The place to start on this target is a tryptophan near the front of its chain, a broad, mostly nonpolar side chain on a loop, where a binder can cover it. The target is glutaredoxin-2, mitochondrial, here a vertebrate sequence; the binder is a nanobody, a single antibody domain that makes most of its contacts through three loops, CDR1, CDR2 and CDR3. Structures and outcomes alike are computed here, not measured, so every statement about binding is a forecast.

Target sequence: MGNALWTRPPDTAEGEYVRDTVASNCVVIFSKTACPYCTMAKRAFDEIGARYLAVELDRRADGRALQQALALATGARTVPQVFVNGRCIGGGTETQRLSQQGRLAALVAKCRLPDAGTANAEAAGAER
Starting nanobody: QVQLQESGGGLVQAGGSLRLSCAASGSFSSINPMGWYRQAPGKEREFVAGINPFGGTKYADSVKGRFTISRDNDTVYLQMNSLKPEDTAVYYCAAGDGVFSFRAEDAAYWGQGTQVTVSS

Numbers run straight along each chain, not by an antibody scheme. The tryptophan is W6 of the target. Near it lie the target's R8, P9 and T74; farther along come a strand with R87, C88 and I89 and a helix with R103, L107 and K110. The site is therefore part greasy, part positively charged. In the starting design, binder N52 (CDR2) and F102 (CDR3) meet W6, F54 (CDR2) covers A76, Q81 and C88, and D97 (CDR3) forms a salt bridge with R87. Each candidate below alters the best design so far.

Trial 1: M34->F + F102->R

What happens if the ring beside W6 gives way to a positive charge? Binder F102 lies against target W6, while M34, in CDR1, only grazes it. The candidate makes both substitutions.

Result: The modelled interface deteriorates sharply, and the starting design stays the best so far. The model finds no dependable placement, so there are no new contacts to read. One likely reason is that arginine brings charge to a spot where a nonpolar ring had covered tryptophan.

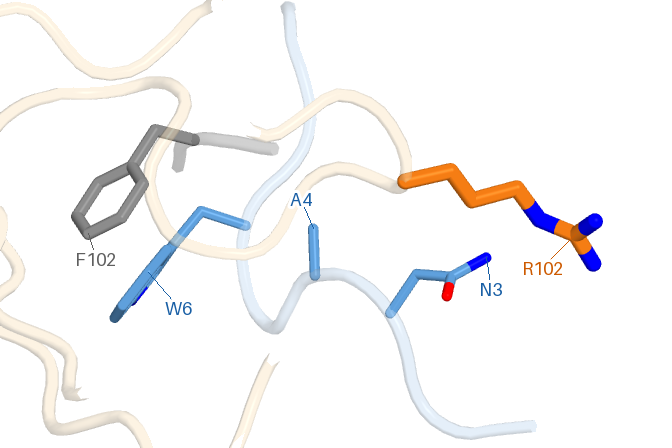
Binder F102->R, old side chain gray and new one orange, laid onto the earlier pose near target residues N3, A4 and W6 in blue. Dashes in these pictures mark polar contacts in a single prediction; only those that persist from model to model count as bonds in the text.

Trial 2: F28->D + S30->Y

Can CDR1 make more of the target's basic helix? Binder F28 rests on target L107, and S30 makes only light contact with L98 and R103. The candidate puts an acid at 28 and an aromatic ring at 30.

Result: The candidate is predicted to strengthen binding and becomes the best design so far. D28 now forms a salt bridge with K110, and Y30 covers L98, R103 and L107. Opposite charges attract, which probably helps at 28, though the pair was tested together. Some CDR3 contacts with W6 and T7 are given up.

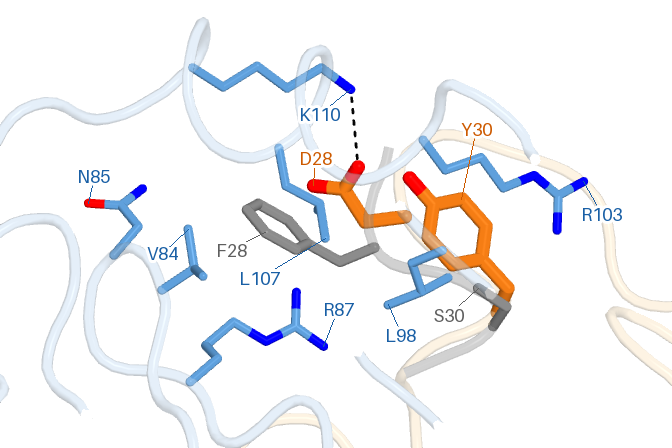
Binder F28->D and S30->Y beside target residues V84, N85, R87, L98, R103, L107 and K110.

Trial 3: S27->A + D97->M

Do two polar positions matter? Binder S27 (CDR1) hydrogen-bonds to target K110, and D97 (CDR3) sits near R87, now touching it only lightly. The candidate replaces both with nonpolar residues.

Result: The candidate is far less likely to bind, by the model, and is set aside. Its placement is too uncertain to yield contacts. A plausible reason is that methionine takes away a negative charge near a positive arginine, but the loss can't be divided between the two substitutions.

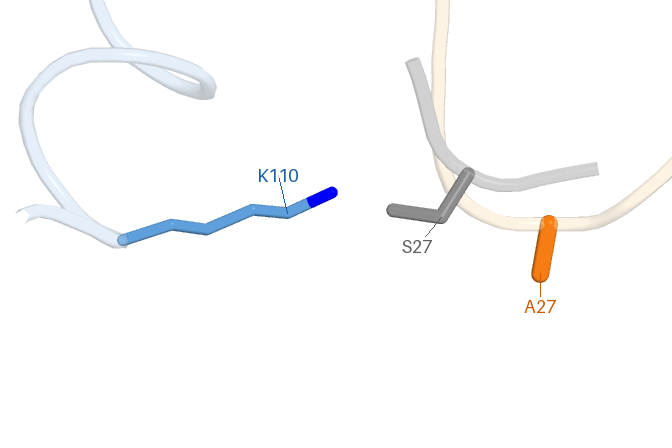
Binder S27->A, laid onto the earlier pose, near target K110.

Trial 4: S29->H + K58->N

Would a shorter side chain serve at the edge of CDR2? Binder K58 lies along target L5, and S29 (CDR1) has no lasting contact. The candidate carries histidine at 29 and asparagine at 58.

Result: The candidate is superior by the score and becomes the best design so far. The N58 side chain hydrogen-bonds to the backbone of A4, while H29 just reaches R103. Asparagine is polar enough for that bond, but such small changes explain the gain only in part.

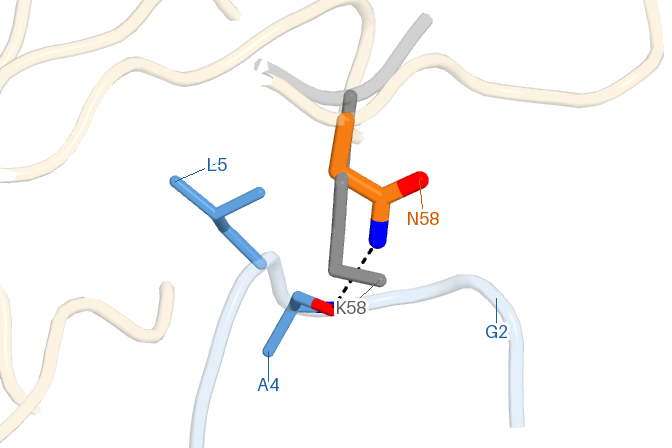
Binder K58->N beside target residues G2, A4 and L5.

Trial 5: N52->F + F54->Y

How much bulk can CDR2 take? Binder N52 touches target W6 and hydrogen-bonds to the backbone of T74; F54 covers A76, Q81, C88, G90 and G91. The candidate places phenylalanine at 52 and tyrosine at 54.

Result: Predicted binding is greatly weakened, and the best design so far stands. The model can't settle where this binder sits. Phenylalanine is much larger than asparagine and may crowd position 52, although tyrosine's added hydroxyl could also contribute.

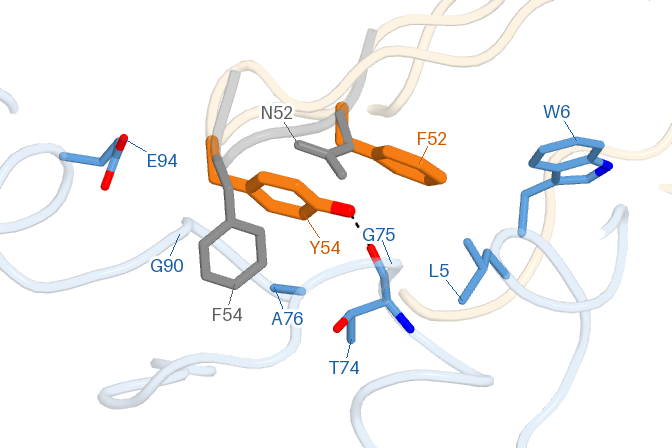
Binder N52->F and F54->Y near target residues L5, W6, T74, G75, A76, G90 and E94.

Trial 6: N52->M + P53->E + G98->Y + F100->P

What if CDR2 and CDR3 change together? Binder N52 holds W6 and the T74 backbone as before, P53 meets target I89, and G98 has no lasting contact. F100 reaches P9, V18, V22, A73 and F83. The candidate substitutes all four.

Result: The modelled interface deteriorates badly, with no reliable placement, and nothing is carried forward. Proline is smaller than phenylalanine and lacks its ring, so it probably covers less of that nonpolar patch. With four changes at once, this is only one possible cause.

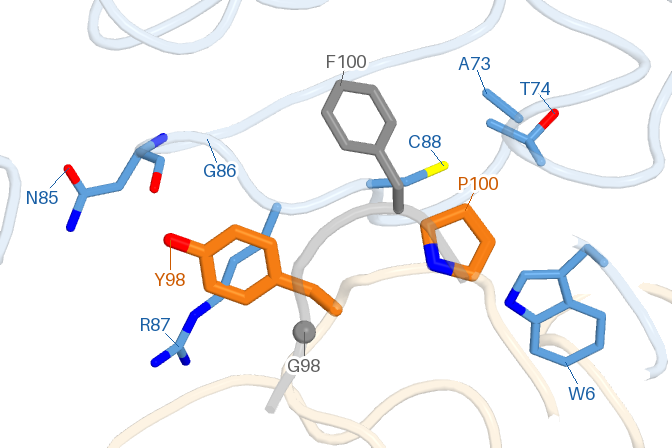
Binder G98->Y and F100->P, laid onto the earlier pose, near target residues W6, A73, T74, N85, G86, R87 and C88.

Trial 7: D28->F + H29->S + Y30->S + G98->A

Does CDR1 do as well with its original residues? Binder D28 forms salt bridges with target R87 and K110, H29 skims R103, and Y30 covers L98, R103 and L107. G98 is idle. The candidate restores F28, S29 and S30 and adds A98.

Result: The candidate is inferior by the score, by a wide margin, and is dropped. F28 keeps L107 but neither salt bridge, S30 manages only glancing contacts, and A98 is as idle as G98. Losing the negative charge beside two basic residues is a likely part of the cause.

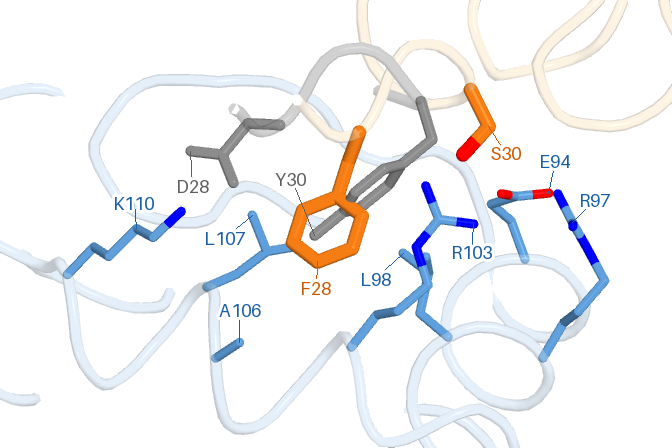
Binder D28->F and Y30->S near target residues E94, R97, L98, R103, A106, L107 and K110.

Trial 8: G50->L + N52->A + F54->L + F102->Y

Can CDR2 meet the target with different nonpolar shapes? Binder G50 only grazes target L5, and N52 and F54 hold the contacts already described. F102 now touches A4, L5 and W6 lightly. The candidate changes all four.

Result: The candidate is predicted to boost binding and becomes the best design so far. The whole binder shifts. L50 now covers W6 and T7, A52 meets T74, and L54 holds T74, A76, Q81 and C88, while Y102 still only skims W6. Leucine offers W6 a nonpolar surface that glycine lacks, a probable help, but the four effects can't be separated.

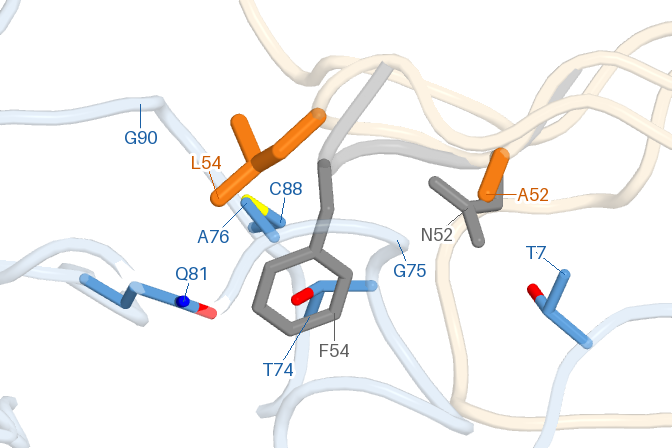
Binder N52->A and F54->L, with the old binder laid onto the new pose, near target residues T7, T74, G75, A76, Q81, C88 and G90.

Trial 9: H29->Y + Y30->D + I31->R + G55->Q

Could CDR1 gain from more charge? After the shift, binder H29 lies on target L98 and R103, and Y30 on R87, I89 and L107. I31 pairs backbone to backbone with C88 and covers I89; G55 brushes T74 and G75. The candidate replaces all four.

Result: The candidate is far less likely to bind, by the model, and is not kept. Yet D30 gains a salt bridge with R103 and R31 one with E94, while Y29 covers R87, I89 and L107. The contacts don't explain the drop; they do show that I31's backbone pairing with C88 is gone.

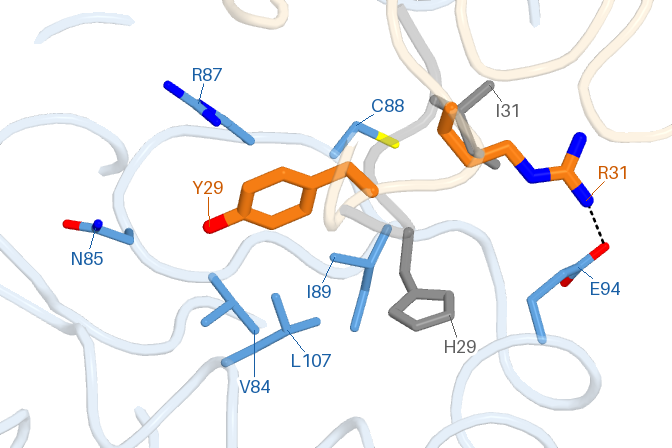
Binder H29->Y and I31->R beside target residues V84, N85, R87, C88, I89, E94 and L107.

Trial 10: D28->I + Y30->F

Can CDR1 manage without an acid and a hydroxyl? Binder D28 forms a salt bridge with target K110, and Y30 covers R87, I89 and L107. The candidate puts isoleucine at 28 and phenylalanine at 30.

Result: Predicted binding is strongly diminished, and the best design so far remains. F30 keeps all of Y30's contacts and adds V84, whereas I28 holds nothing firmly. That points to the missing charge at 28, though the pair was not split.

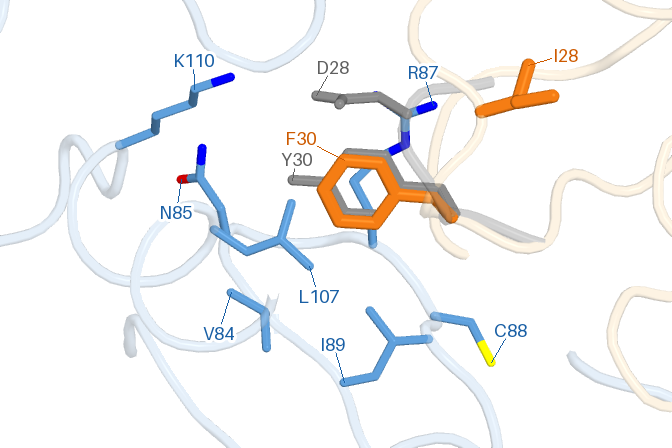
Binder D28->I and Y30->F near target residues V84, N85, R87, C88, I89, L107 and K110.

Trial 11: D28->V + H29->L + Y30->L + A94->V

What if CDR1 turns wholly aliphatic? Binder D28, H29 and Y30 keep the contacts just described, with H29 on target L98 and R103; A94, at the start of CDR3, touches nothing lastingly. The candidate replaces all four with valine or leucine.

Result: The modelled interface deteriorates severely, and the candidate is discarded. L29 reaches L107 and V94 reaches W6, but V28 and L30 hold nothing. Valine can't pair with K110 as aspartate does, which probably contributes.

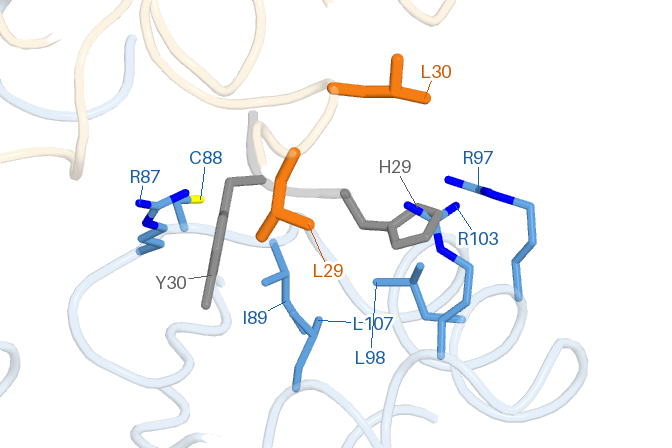
Binder H29->L and Y30->L near target residues R87, C88, I89, R97, L98, R103 and L107.

Trial 12: L50->V + A52->S + G96->K + F100->I

How closely must the nonpolar side chains fit? Binder L50 covers target W6 and T7, A52 meets T74, and G96 (CDR3) is idle. F100 spans P9, V18, R19, V22 and A73. The candidate changes each one.

Result: The candidate is inferior by the score, by a large margin, and goes no further. The binder shifts: V50 meets L5 and W6, S52 and K96 make faint contacts, and I100 reaches P9, V22 and F83. Isoleucine is smaller than phenylalanine and has no ring, so it may cover this patch less fully.

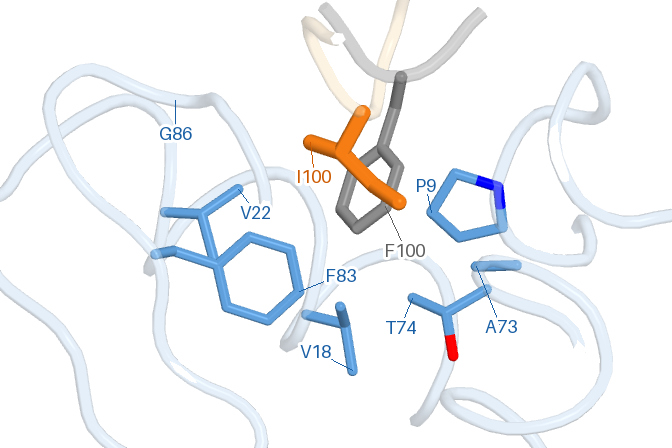
Binder F100->I near target residues P9, V18, V22, A73, T74, F83 and G86.

Trial 13: I31->L + V99->M

Is one nonpolar residue as good as another? Binder I31 pairs with the target's C88 backbone and covers I89; V99 (CDR3) has no lasting contact. The candidate puts leucine at 31 and methionine at 99.

Result: Binding is predicted to weaken greatly, so the best design so far holds. L31 loses both of I31's contacts, and M99 only skims G86 and R87. Isoleucine and leucine match in size and polarity, so a difference in shape may matter, but the contacts can't prove it.

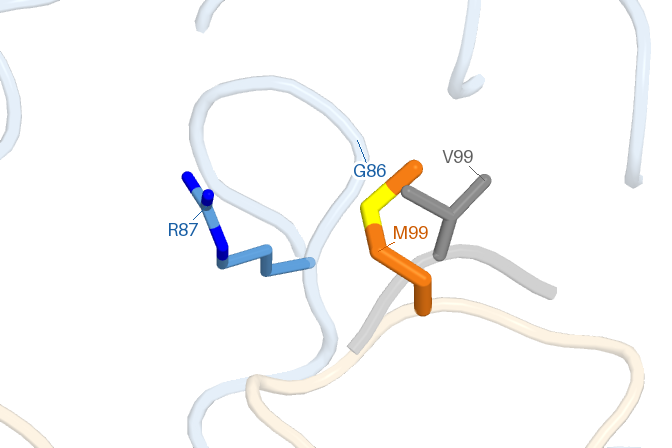
Binder V99->M beside target residues G86 and R87.

Trial 14: Y30->S + L54->F + G96->W + A104->E

Are these four positions open to other residues? Binder Y30 covers target R87, I89 and L107; L54 holds T74, A76, Q81 and C88; A104 (CDR3) meets N3; G96 is idle. The candidate changes them all.

Result: The score is practically unchanged, so the best design so far is kept. S30 retains only R87, F54 keeps L54's contacts and adds G90 and G91, and neither W96 nor E104 holds anything. Leucine and phenylalanine are both nonpolar, which may be why position 54 accepts either.

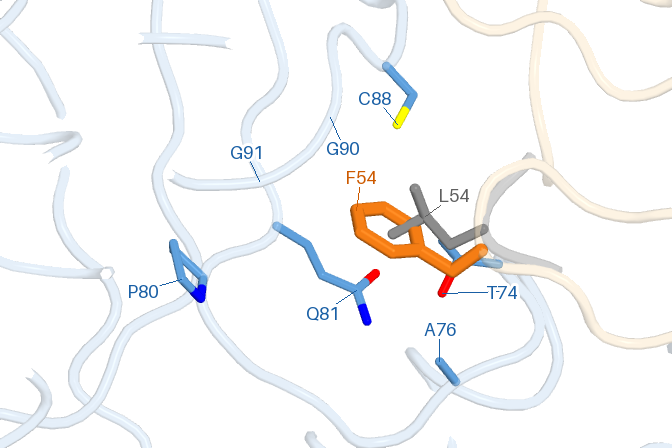
Binder L54->F near target residues T74, A76, P80, Q81, C88, G90 and G91.

Trial 15: N32->W + G96->W

Can two idle positions be put to work? Neither binder N32 (CDR1) nor G96 (CDR3) has a lasting contact with the target. The candidate makes both tryptophan.

Result: The candidate is more likely to bind, by the model, and becomes the best design so far. W32 now lies against R87, while W96 still touches nothing firmly. An aromatic ring beside a positive charge is a favorable match, so W32 may well help. The Y102 side chain also gains a hydrogen bond to the backbone of A73, and W96 was not tested alone.

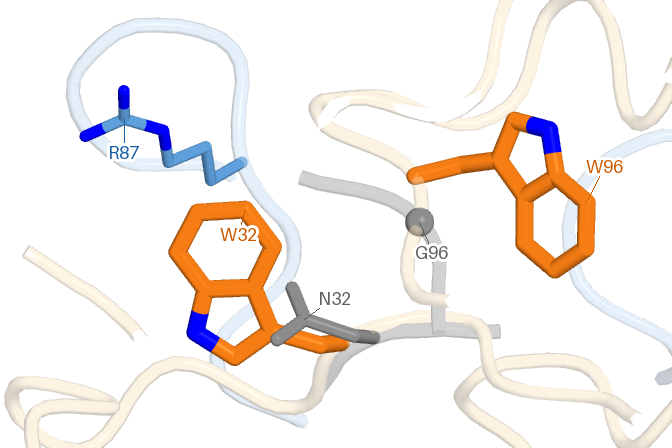
Binder N32->W and G96->W near target R87.

Trial 16: D28->F + L50->G + Y102->F + R103->E

What does the W6 side of the interface require? Binder L50 covers target W6. Y102 does too, and its side chain bonds to the A73 backbone. R103 meets T7 but sits near R8, another positive charge; D28 makes light contact with L107 and K110. The candidate changes all four.

Result: The modelled interface deteriorates, and the candidate is not adopted. F102 holds W6 and T7, and E103 gains hydrogen bonds to T7, yet F28 and G50 hold nothing. Glycine has no side chain with which to cover W6, a likely part of the loss.

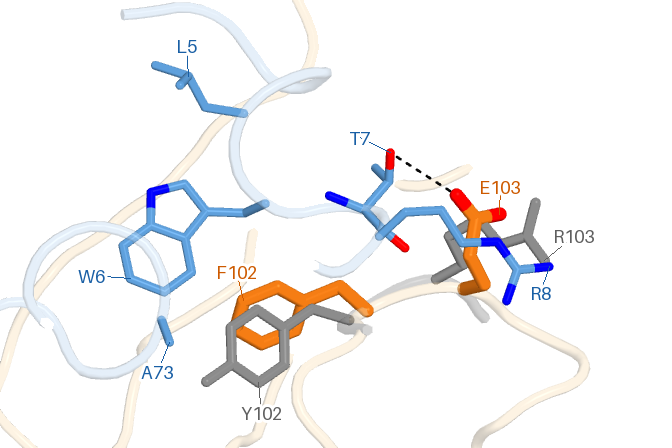
Binder Y102->F and R103->E near target residues L5, W6, T7, R8 and A73.

The best design overall is the one from trial 15, ranked far above the starting nanobody, with a confidently predicted interface.

Final nanobody: QVQLQESGGGLVQAGGSLRLSCAASGSDHYIWPMGWYRQAPGKEREFVALIAPLGGTNYADSVKGRFTISRDNDTVYLQMNSLKPEDTAVYYCAAWDGVFSYRAEDAAYWGQGTQVTVSS

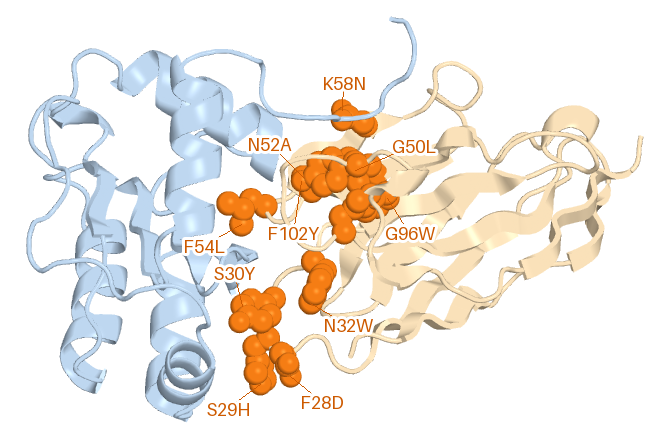
The whole final complex, target pale blue and binder pale orange, with side chains that differ from the start shown as orange spheres.

What does this target want from a binder? Around W6, the predictions favor nonpolar cover: leucine at binder position 50, where glycine and valine both came with losses, and an aromatic at 102, where arginine did. At 100, phenylalanine spans P9, V18 and V22; proline and isoleucine each arrived in weaker candidates.

Beside T74 and C88, position 54 suits leucine or phenylalanine. Position 52 seems to prefer a small residue, but size isn't everything, since serine also appeared in a poor candidate.

On the basic side, aspartate at 28 suits K110; every candidate with a nonpolar residue there fell behind. D97 pairs with R87, and W32 lies against the same arginine. I31 is best left alone, as both arginine and leucine came with large losses. Tyrosine at 30 makes broad contact, yet serine there was tolerated once.

The chief things to avoid are removing negative charge near the basic residues, shrinking the side chains over the nonpolar patches, and crowding position 52. Since every candidate combined substitutions, these are leanings to test one at a time, not rules.